# Shaping a nanobody against a sulfite reductase subunit

The target is the gamma subunit of a bacterial dissimilatory-type sulfite reductase.

Target sequence: MNGFHESQERTGDGRQTTRVVAGKEIVFDDEGFLWRPEDWTEEVGRALASESGMEVLDDARWSVIRFLREYYAYHGRAPMNRDLKAGLGMSLMDLEALFPGGIRKGARRIAGLPNPRSCT

Starting nanobody, numbered sequentially along its chain: AVQLQASGGGFVQPGGSLRLSCAASGFDNRPFLMGWFRQAPGKEREFVSSIFVVGGTTNYADSVKGRFTISRDNSKNTVYLQMNSLRAEDTATYYCAKIRYDSSSGPYYYWGQGTQVTVSS

Computed backbone of the complex, before any changes:
């Protein structure tokens, strides 16, 4: 009888995958985005970047990742590309070239922000 | 009208240093992002540096990286730009700005009055 408490379903919907990243159990969605942005650490970010073939994150890439994280922490939403341009002073083309998958699918995933898929 | 005042400009020789200050006045002292921008004669205003107020993350244009340092004094609501190894191409009017992000309209700027920096031998 499990009436004393309800354990949260870890494998019930098939849309989530749990795996160990940087020594932590991290929940991901079916596209490899963190399910919970609060589980992110810089070591998790490095591991995700390595999985995308980015062996080293240079200062420019870290500036983008940290901007994404600080913006999200303050606003509760991810920034749009125009917001990044305003705060980093980089062209949108240069921002997109820094990451495999660009900003929307690359940098946001590495920064541990929610998947930008449609709200449908 | 924006309540930001940039100061600390002046004439300096190449290789010299200057420290700019930007004091935020008024009762709203919790800006999300503050930044420095500059405009040289005949050019568009360009990004120089920015700092997140809470997290303290800093960002720099490639042209100033390694030479300029942005910082903030939380007790004075003041942002600084330490400019070292100045070059003739750094000559410009420098503006500080508070950058706000609206969920529907995106970024907008509250500009301070500029301060002139002239680098010439």
């Amino acid at each position: 009888m499990n009436g004393f408490h309800e354990s949260q379903e870890r494998t019930g919907d098939g849309r989530q995958t749990t795996r160990v990243v940087a020594g932590k159990e991290i929940v991901f969605d079916d596209e490899g985005f963190l399910w919970r942005p609060e589980d992110w650490t810089e070591e998790v970010g490095r591991a995700l970047a390595s999985e995308s073939g980015m062996e080293v994150l240079d200062d420019a890439r870290w500036s983008v990742i940290r901007f994404l994280r600080e913006y999200y922490a303050y606003h509760g939403r991810a920034p749009m590309n125009r917001d990044l341009k305003a705060g980093l002073g980089m062209s949108l083309m240069d921002l997109e070239a820094l990451f495999p998958g660009g900003i929307r699918k690359g940098a946001r995933r590495i920064a541990g922000l929610p998947n930008p898929r449609s709200c449908t | 009208a924006v309540q930001l005042q940039a100061s600390g400009g002046g004439f300096v020789q190449p290789g010299g240093s200057l420290r700019l200050s930007c004091a935020a006045s008024g009762f709203d002292n919790r800006p999300f992002l503050m930044g420095w921008f500059r405009q040289a004669p005949g050019k568009e205003r360009e990004f120089v540096s920015s700092i997140f107020v809470v997290g303290g993350t800093t960002n720099y244009a490639d042209s100033v990286k390694g030479r300029f340092t942005i910082s903030r004094d939380n007790s004075k609501n003041t942002v600084y730009l330490q400019m070292n190894s100045l070059r003739a191409e750094d000559t410009a009017t420098y503006y500080c700005a508070k950058i706000r992000y609206d969920s529907s309209s995106g970024p907008y700027y509250y500009w301070g009055q500029g301060t002139q920096v002239t680098v010439s031998s």

All structures and effects on binding described here are computed predictions, not laboratory measurements.

## CDR2 and CDR3 against the target's helices

The first variant makes the replacement T57->R in the binder's CDR2, where the threonine rests against the target's R66 and E70 and hydrogen-bonds to E70. The change is predicted to impair binding, and the starting design stays in place. The model cannot position this variant reliably. Although arginine could pair with E70, it may be too long for the site, or be repelled by the neighbouring R66.

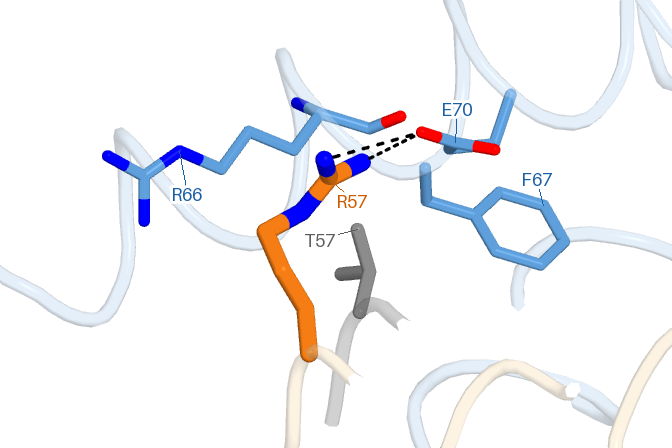
T57->R, with the old side chain in gray, the new one in orange, and target residues R66, F67 and E70 in blue. Each close-up shows one of several predicted models, with close polar atoms joined by dashes; the text follows the consensus of the predictions, so the two can differ.

In CDR3, G106->K puts a lysine in place of a glycine that only grazes the target's R82 and D83. This too is predicted to impair binding and is dropped. No dependable arrangement of the complex emerges. The loop may need glycine's flexibility, or a positive charge may sit poorly beside R82.

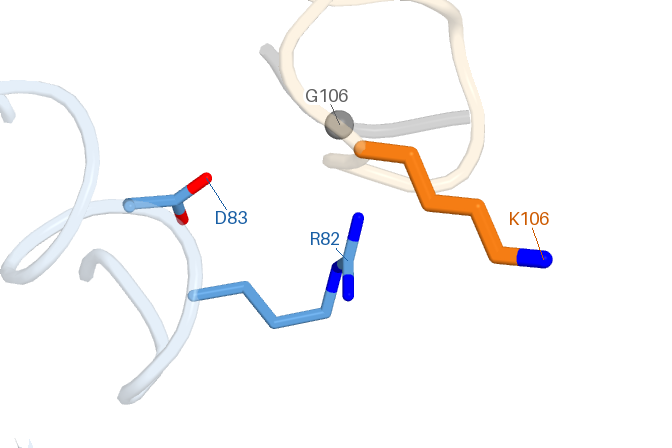
G106->K beside target residues R82 and D83.

The next variant combines T57->V with Y101->F. Binder T57 contacts the target's R66 and E70, while Y101 in CDR3 lies against target Y71, H75 and D83 and hydrogen-bonds to the backbone of D83 and G87. Together, the replacements are predicted to improve binding greatly, and both are carried forward in the best design so far.

V57 still touches E70, without the hydrogen bond. F101 keeps the contacts with Y71, H75 and D83, gives up the tyrosine's hydrogen bonds, and bonds through its own backbone to target R77. Each replacement removes a hydroxyl, which pays its way at an interface only if its bonds make up for the water it sheds. That may explain the gain, though this variant alone cannot divide the credit.

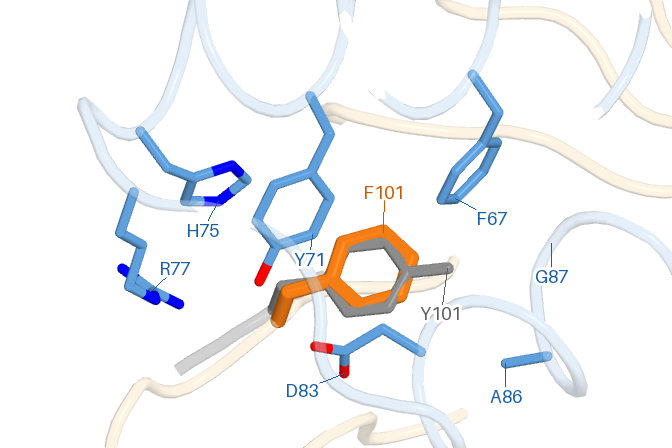
Y101->F among target residues F67, Y71, H75, R77, D83, A86 and G87.

Next door in the binder, D102->T replaces an aspartate at the fringe of target R77. It is predicted to impair binding, so D102 stays. The threonine brushes the target's R77 and M80, and the bond from F101's backbone to R77 disappears. Aspartate's negative charge plausibly helps hold this part of the loop near the arginine.

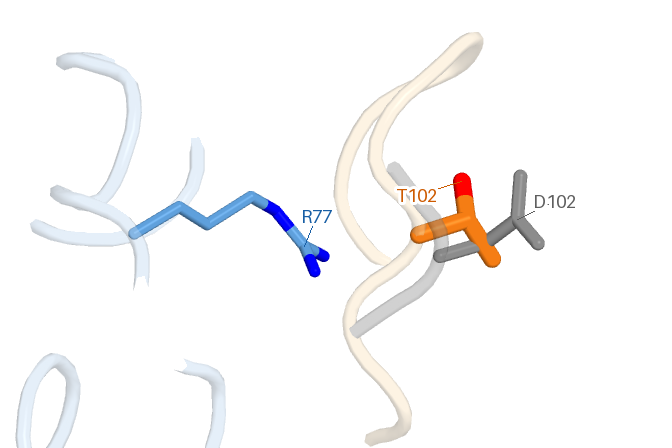
D102->T near target residue R77.

## Small side chains in CDR2 and CDR3

Binder S50 forms a hydrogen bond with the backbone of target G87, and S50->G removes its side chain. The replacement is predicted to impair binding severely and is not kept. The model finds no convincing placement for the nanobody. Losing the hydrogen bond is a likely cause, and glycine may also loosen the strand leading into CDR2.

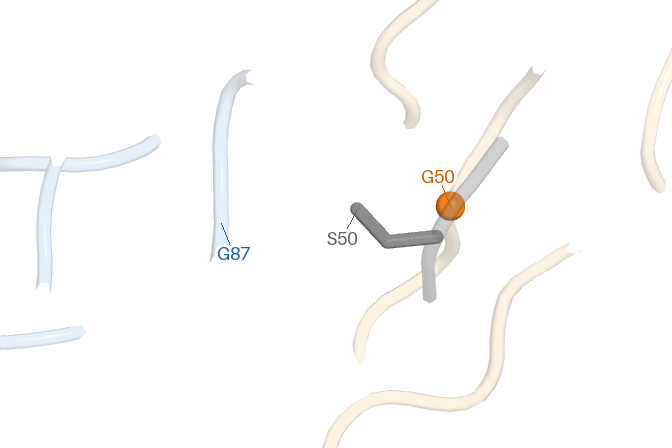
S50->G next to target residue G87.

V54->R introduces a long, charged side chain where the binder's valine makes only faint contact with target E70. This variant is predicted to impair binding sharply, and V54 remains. With the binding geometry uncertain, the contacts offer little explanation, but a nearby glutamate does not seem enough to make arginine welcome.

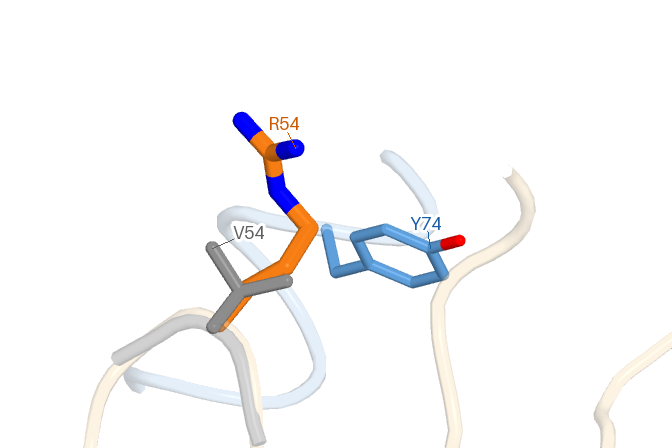
V54->R near target Y74, with the variant laid onto the earlier design's pose.

G55->I and S104->G change both loops at once. The backbone of binder G55 hydrogen-bonds to target E70, whereas S104 just reaches target R82. The pair is predicted to impair binding heavily, and neither is retained. No trustworthy complex results. Isoleucine could strain a turn that relies on glycine, or the new glycine could make CDR3 too mobile.

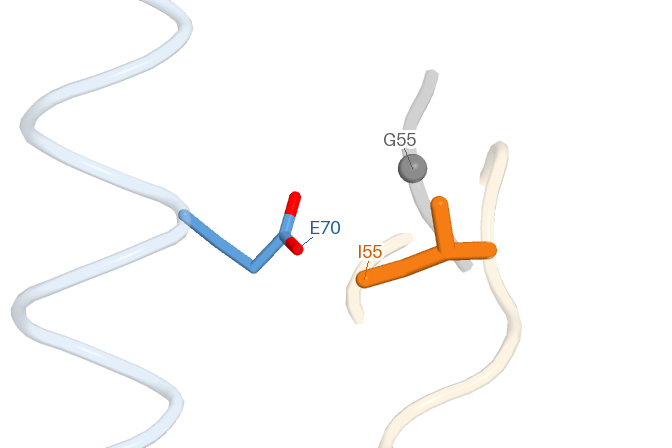
G55->I beside target residue E70.

Another variant pairs V57->N with P107->Y. The binder's valine sits against target E70, and its proline against target R82 and A86. These replacements are predicted to impair binding by a wide margin, leaving the best design so far unchanged. Their contacts cannot be read with confidence. Asparagine makes position 57 polar again, while tyrosine adds bulk and frees a constrained backbone, and either could be responsible.

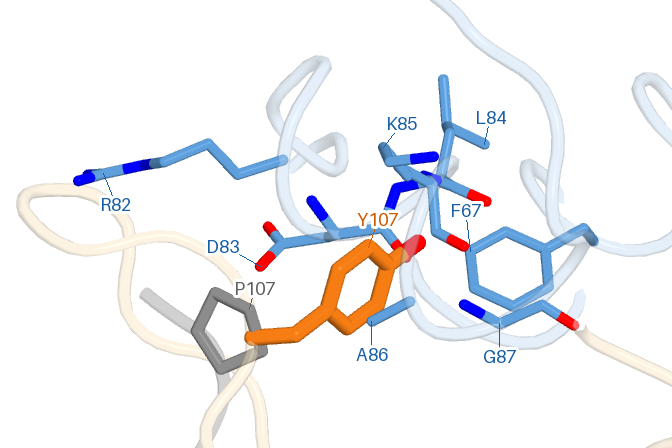
P107->Y laid onto the earlier design's pose, with target residues including R82, D83 and A86.

P107->S changes that proline alone, removing the ring that meets the target's R82 and A86. Serine is predicted to impair binding strongly, so the proline stays. S107 does form a hydrogen bond to target D83, but this apparently cannot make up for proline's nonpolar contact and the stiffness it gives CDR3. A new hydrogen bond has to be weighed against what it displaces.

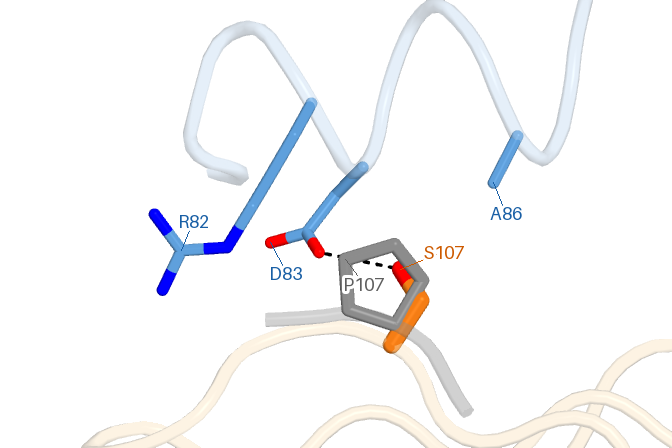
P107->S with target residues R82, D83 and A86.

## Around the target's aromatic patch

In CDR1, F32->R and L33->R replace neighbouring hydrophobic residues. Binder F32 leans on the target's Y71, Y74 and H75, and L33 on its F67 and G87. The double replacement is predicted to impair binding severely and is discarded. The model settles on no clear binding mode. Burying a charge against F67 would probably be costly, and adjacent arginines may repel each other, but neither position can be blamed alone.

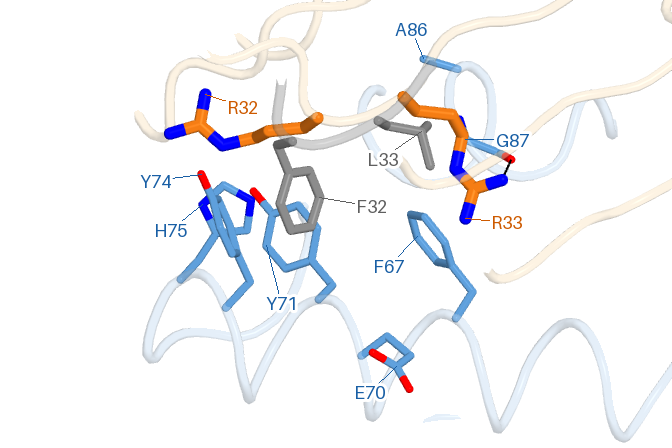
F32->R and L33->R with target residues including F67, Y71, Y74, H75 and G87.

G55->L comes next, together with F101->S. The binder's glycine bonds through its backbone to target E70, while the phenylalanine contacts target Y71, H75 and D83 and makes a backbone bond to R77. This combination is predicted to impair binding greatly and is set aside. Where the nanobody would sit is unclear. Serine probably leaves the ring's space unfilled, and leucine may distort the CDR2 turn.

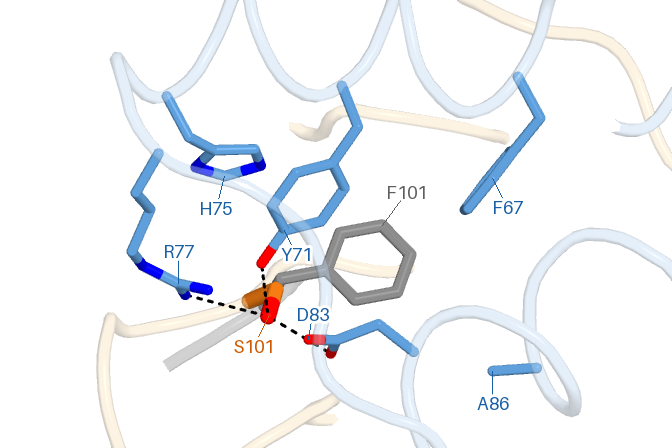
F101->S among target residues F67, Y71, H75, R77, D83 and A86.

F101->Y returns a hydroxyl to the binder ring that faces target Y71, H75 and D83, while keeping V57. That small addition is predicted to impair binding drastically, and F101 is retained. The variant has no reliable docking geometry. It does isolate position 101: with valine at 57, phenylalanine is clearly favored. The site seems to prefer a wholly nonpolar ring, even though tyrosine finds hydrogen-bond partners in the starting design.

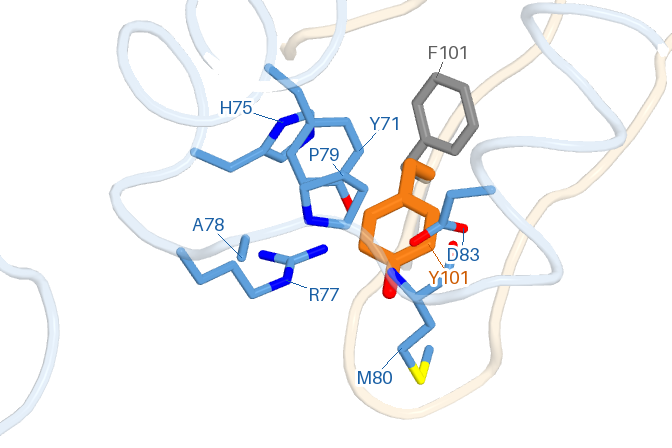
F101->Y laid onto the earlier design's pose, with target residues including Y71, H75, R77 and D83.

## The helix end at A86, G87 and L88

L33->V shortens the binder leucine that meets target F67 and G87, and the accompanying Y109->D replaces a CDR3 tyrosine that skims target A86. The two are predicted to impair binding substantially, and both are dropped. The modelled complex is too uncertain to supply new contacts. Valine may fall short of F67, or aspartate may be a poor neighbour for the nonpolar A86.

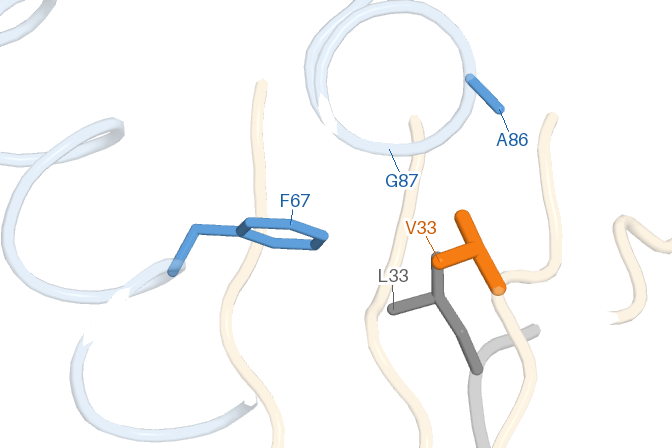
L33->V with target residues F67, A86 and G87.

S50->L and D102->W both add hydrophobic bulk to the binder. The serine bonds to the backbone of target G87, and the aspartate lightly touches target R77. This variant is predicted to impair binding severely, so the best design so far stands. No well-defined fit is found. Leucine cannot supply serine's hydrogen bond and tryptophan lacks aspartate's charge, so the losses suspected in the earlier single replacements may recur here, perhaps with crowding added.

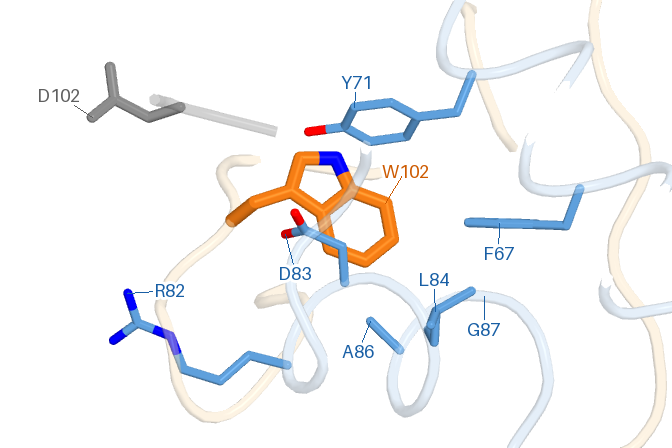
D102->W laid onto the earlier design's pose, with target residues including F67, Y71, R82 and D83.

N59->K alters a CDR2 asparagine that lies against target L88. It is predicted to leave binding about the same, and N59 is kept. The nanobody adopts a different pose, in which the lysine touches target Y74 and hydrogen-bonds to its backbone. The similar outcome therefore says little about whether lysine would suit the original spot beside L88.

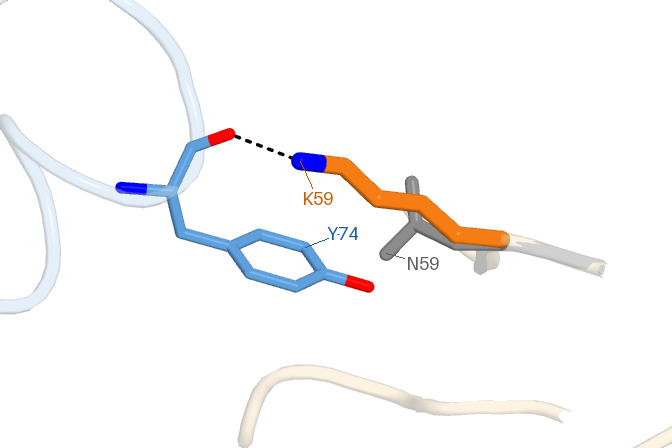
N59->K near target Y74, with the old binder laid onto the new pose.

## CDR1 at H75, and CDR2 between the helices

F32->D puts a short, acidic side chain in place of the binder ring that contacts target Y71, Y74 and H75. The replacement is predicted to improve binding, and it joins V57 and F101 in the best design so far. D32 hydrogen-bonds to H75. Meanwhile, binder F101 gains contact with target F67 and loses its backbone bond to R77. A polar partner may suit the histidine better than a large ring does, and the altered seating of F101 could also contribute.

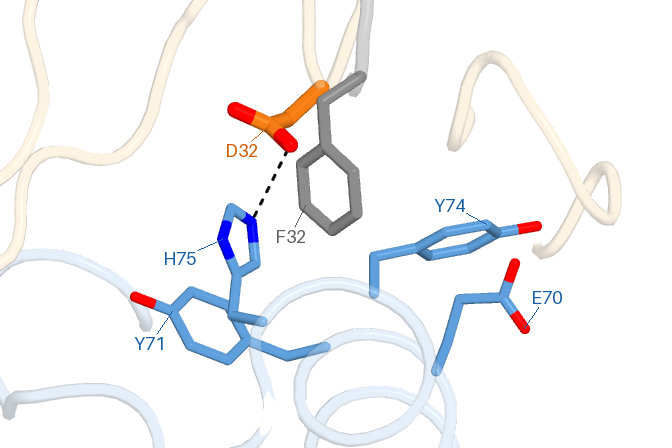
F32->D with target residues E70, Y71, Y74 and H75.

D32->S and S50->N exchange polar binder residues for other polar ones. D32 hydrogen-bonds to target H75, and S50 to the backbone of target G87. The pair is predicted to impair binding greatly and is not adopted. The model gives no secure placement. Hydrogen bonds depend on distance and angle, so serine may be too short at 32, or asparagine too large at 50.

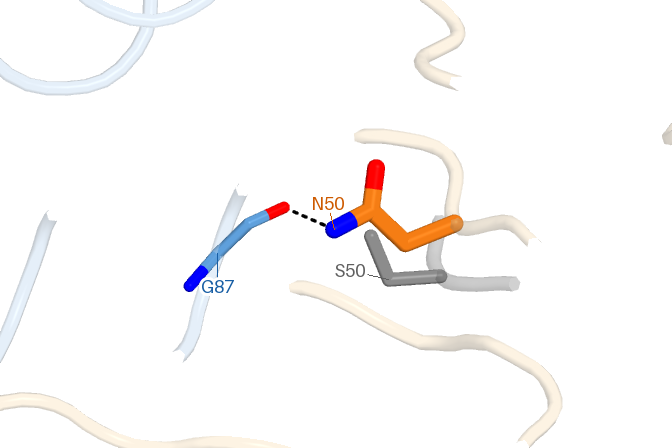
S50->N next to target residue G87.

S50->Y with F52->L adds a ring at one CDR2 position and removes it from another. S50 bonds to target G87, while F52 lies across the target's F67, E70 and Y71. These replacements are predicted to impair binding sharply, and neither is kept. The orientation of the nanobody is again unresolved. Tyrosine may overfill the serine's space, and leucine may cover the helix less well than phenylalanine.

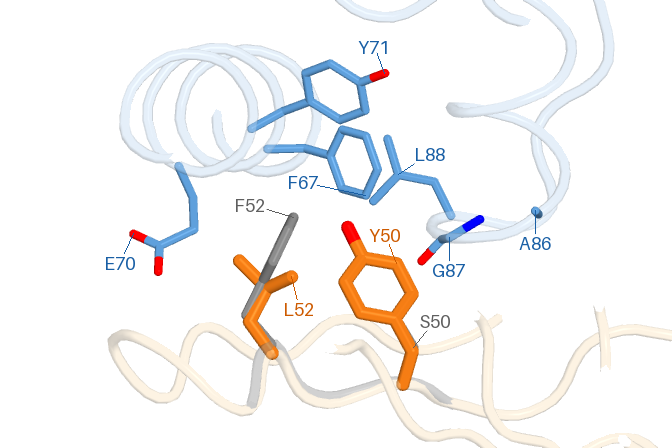
S50->Y and F52->L laid onto the earlier design's pose, with target residues F67, E70, Y71, A86, G87 and L88.

## The interface as a whole

The best design overall carries F32->D, T57->V and Y101->F. It is predicted to bind far better than the start, with moderate confidence in the modelled interface.

Final sequence: AVQLQASGGGFVQPGGSLRLSCAASGFDNRPDLMGWFRQAPGKEREFVSSIFVVGGVTNYADSVKGRFTISRDNSKNTVYLQMNSLRAEDTATYYCAKIRFDSSSGPYYYWGQGTQVTVSS

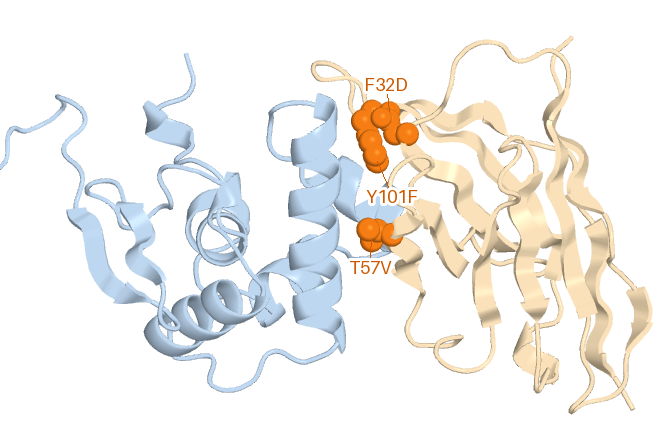
The whole final complex, with the target in pale blue, the binder in pale orange, and the side chains that differ from the start as orange spheres.

The predictions favor a binder that covers the target's F67 and Y71 with nonpolar rings, supplied here by F52 and F101, with the clearest evidence for phenylalanine at 101. Around them, binder V54 meets target Y74, V57 meets E70, and a rigid P107 meets R82 and A86. The framework's F47, never varied, covers target G87 to G89, with binder N59 alongside at L88.

The favored polar side chains are short: aspartate at 32 for target H75, serine at 50 for the backbone of G87, and aspartate at 102, probably for R77. Glycine at 55, whose backbone bonds to target Y74 in the final model, also looks worth keeping, although it is only ever replaced alongside another residue.

The predictions argue against a hydroxyl on the ring at 101, against trading away the proline at 107, and against long, positive side chains at 54, 57 or 106. Every variant that shrinks or enlarges S50 also fares poorly. What they favor is close nonpolar contact along the target's helices, edged with small, well-placed polar groups.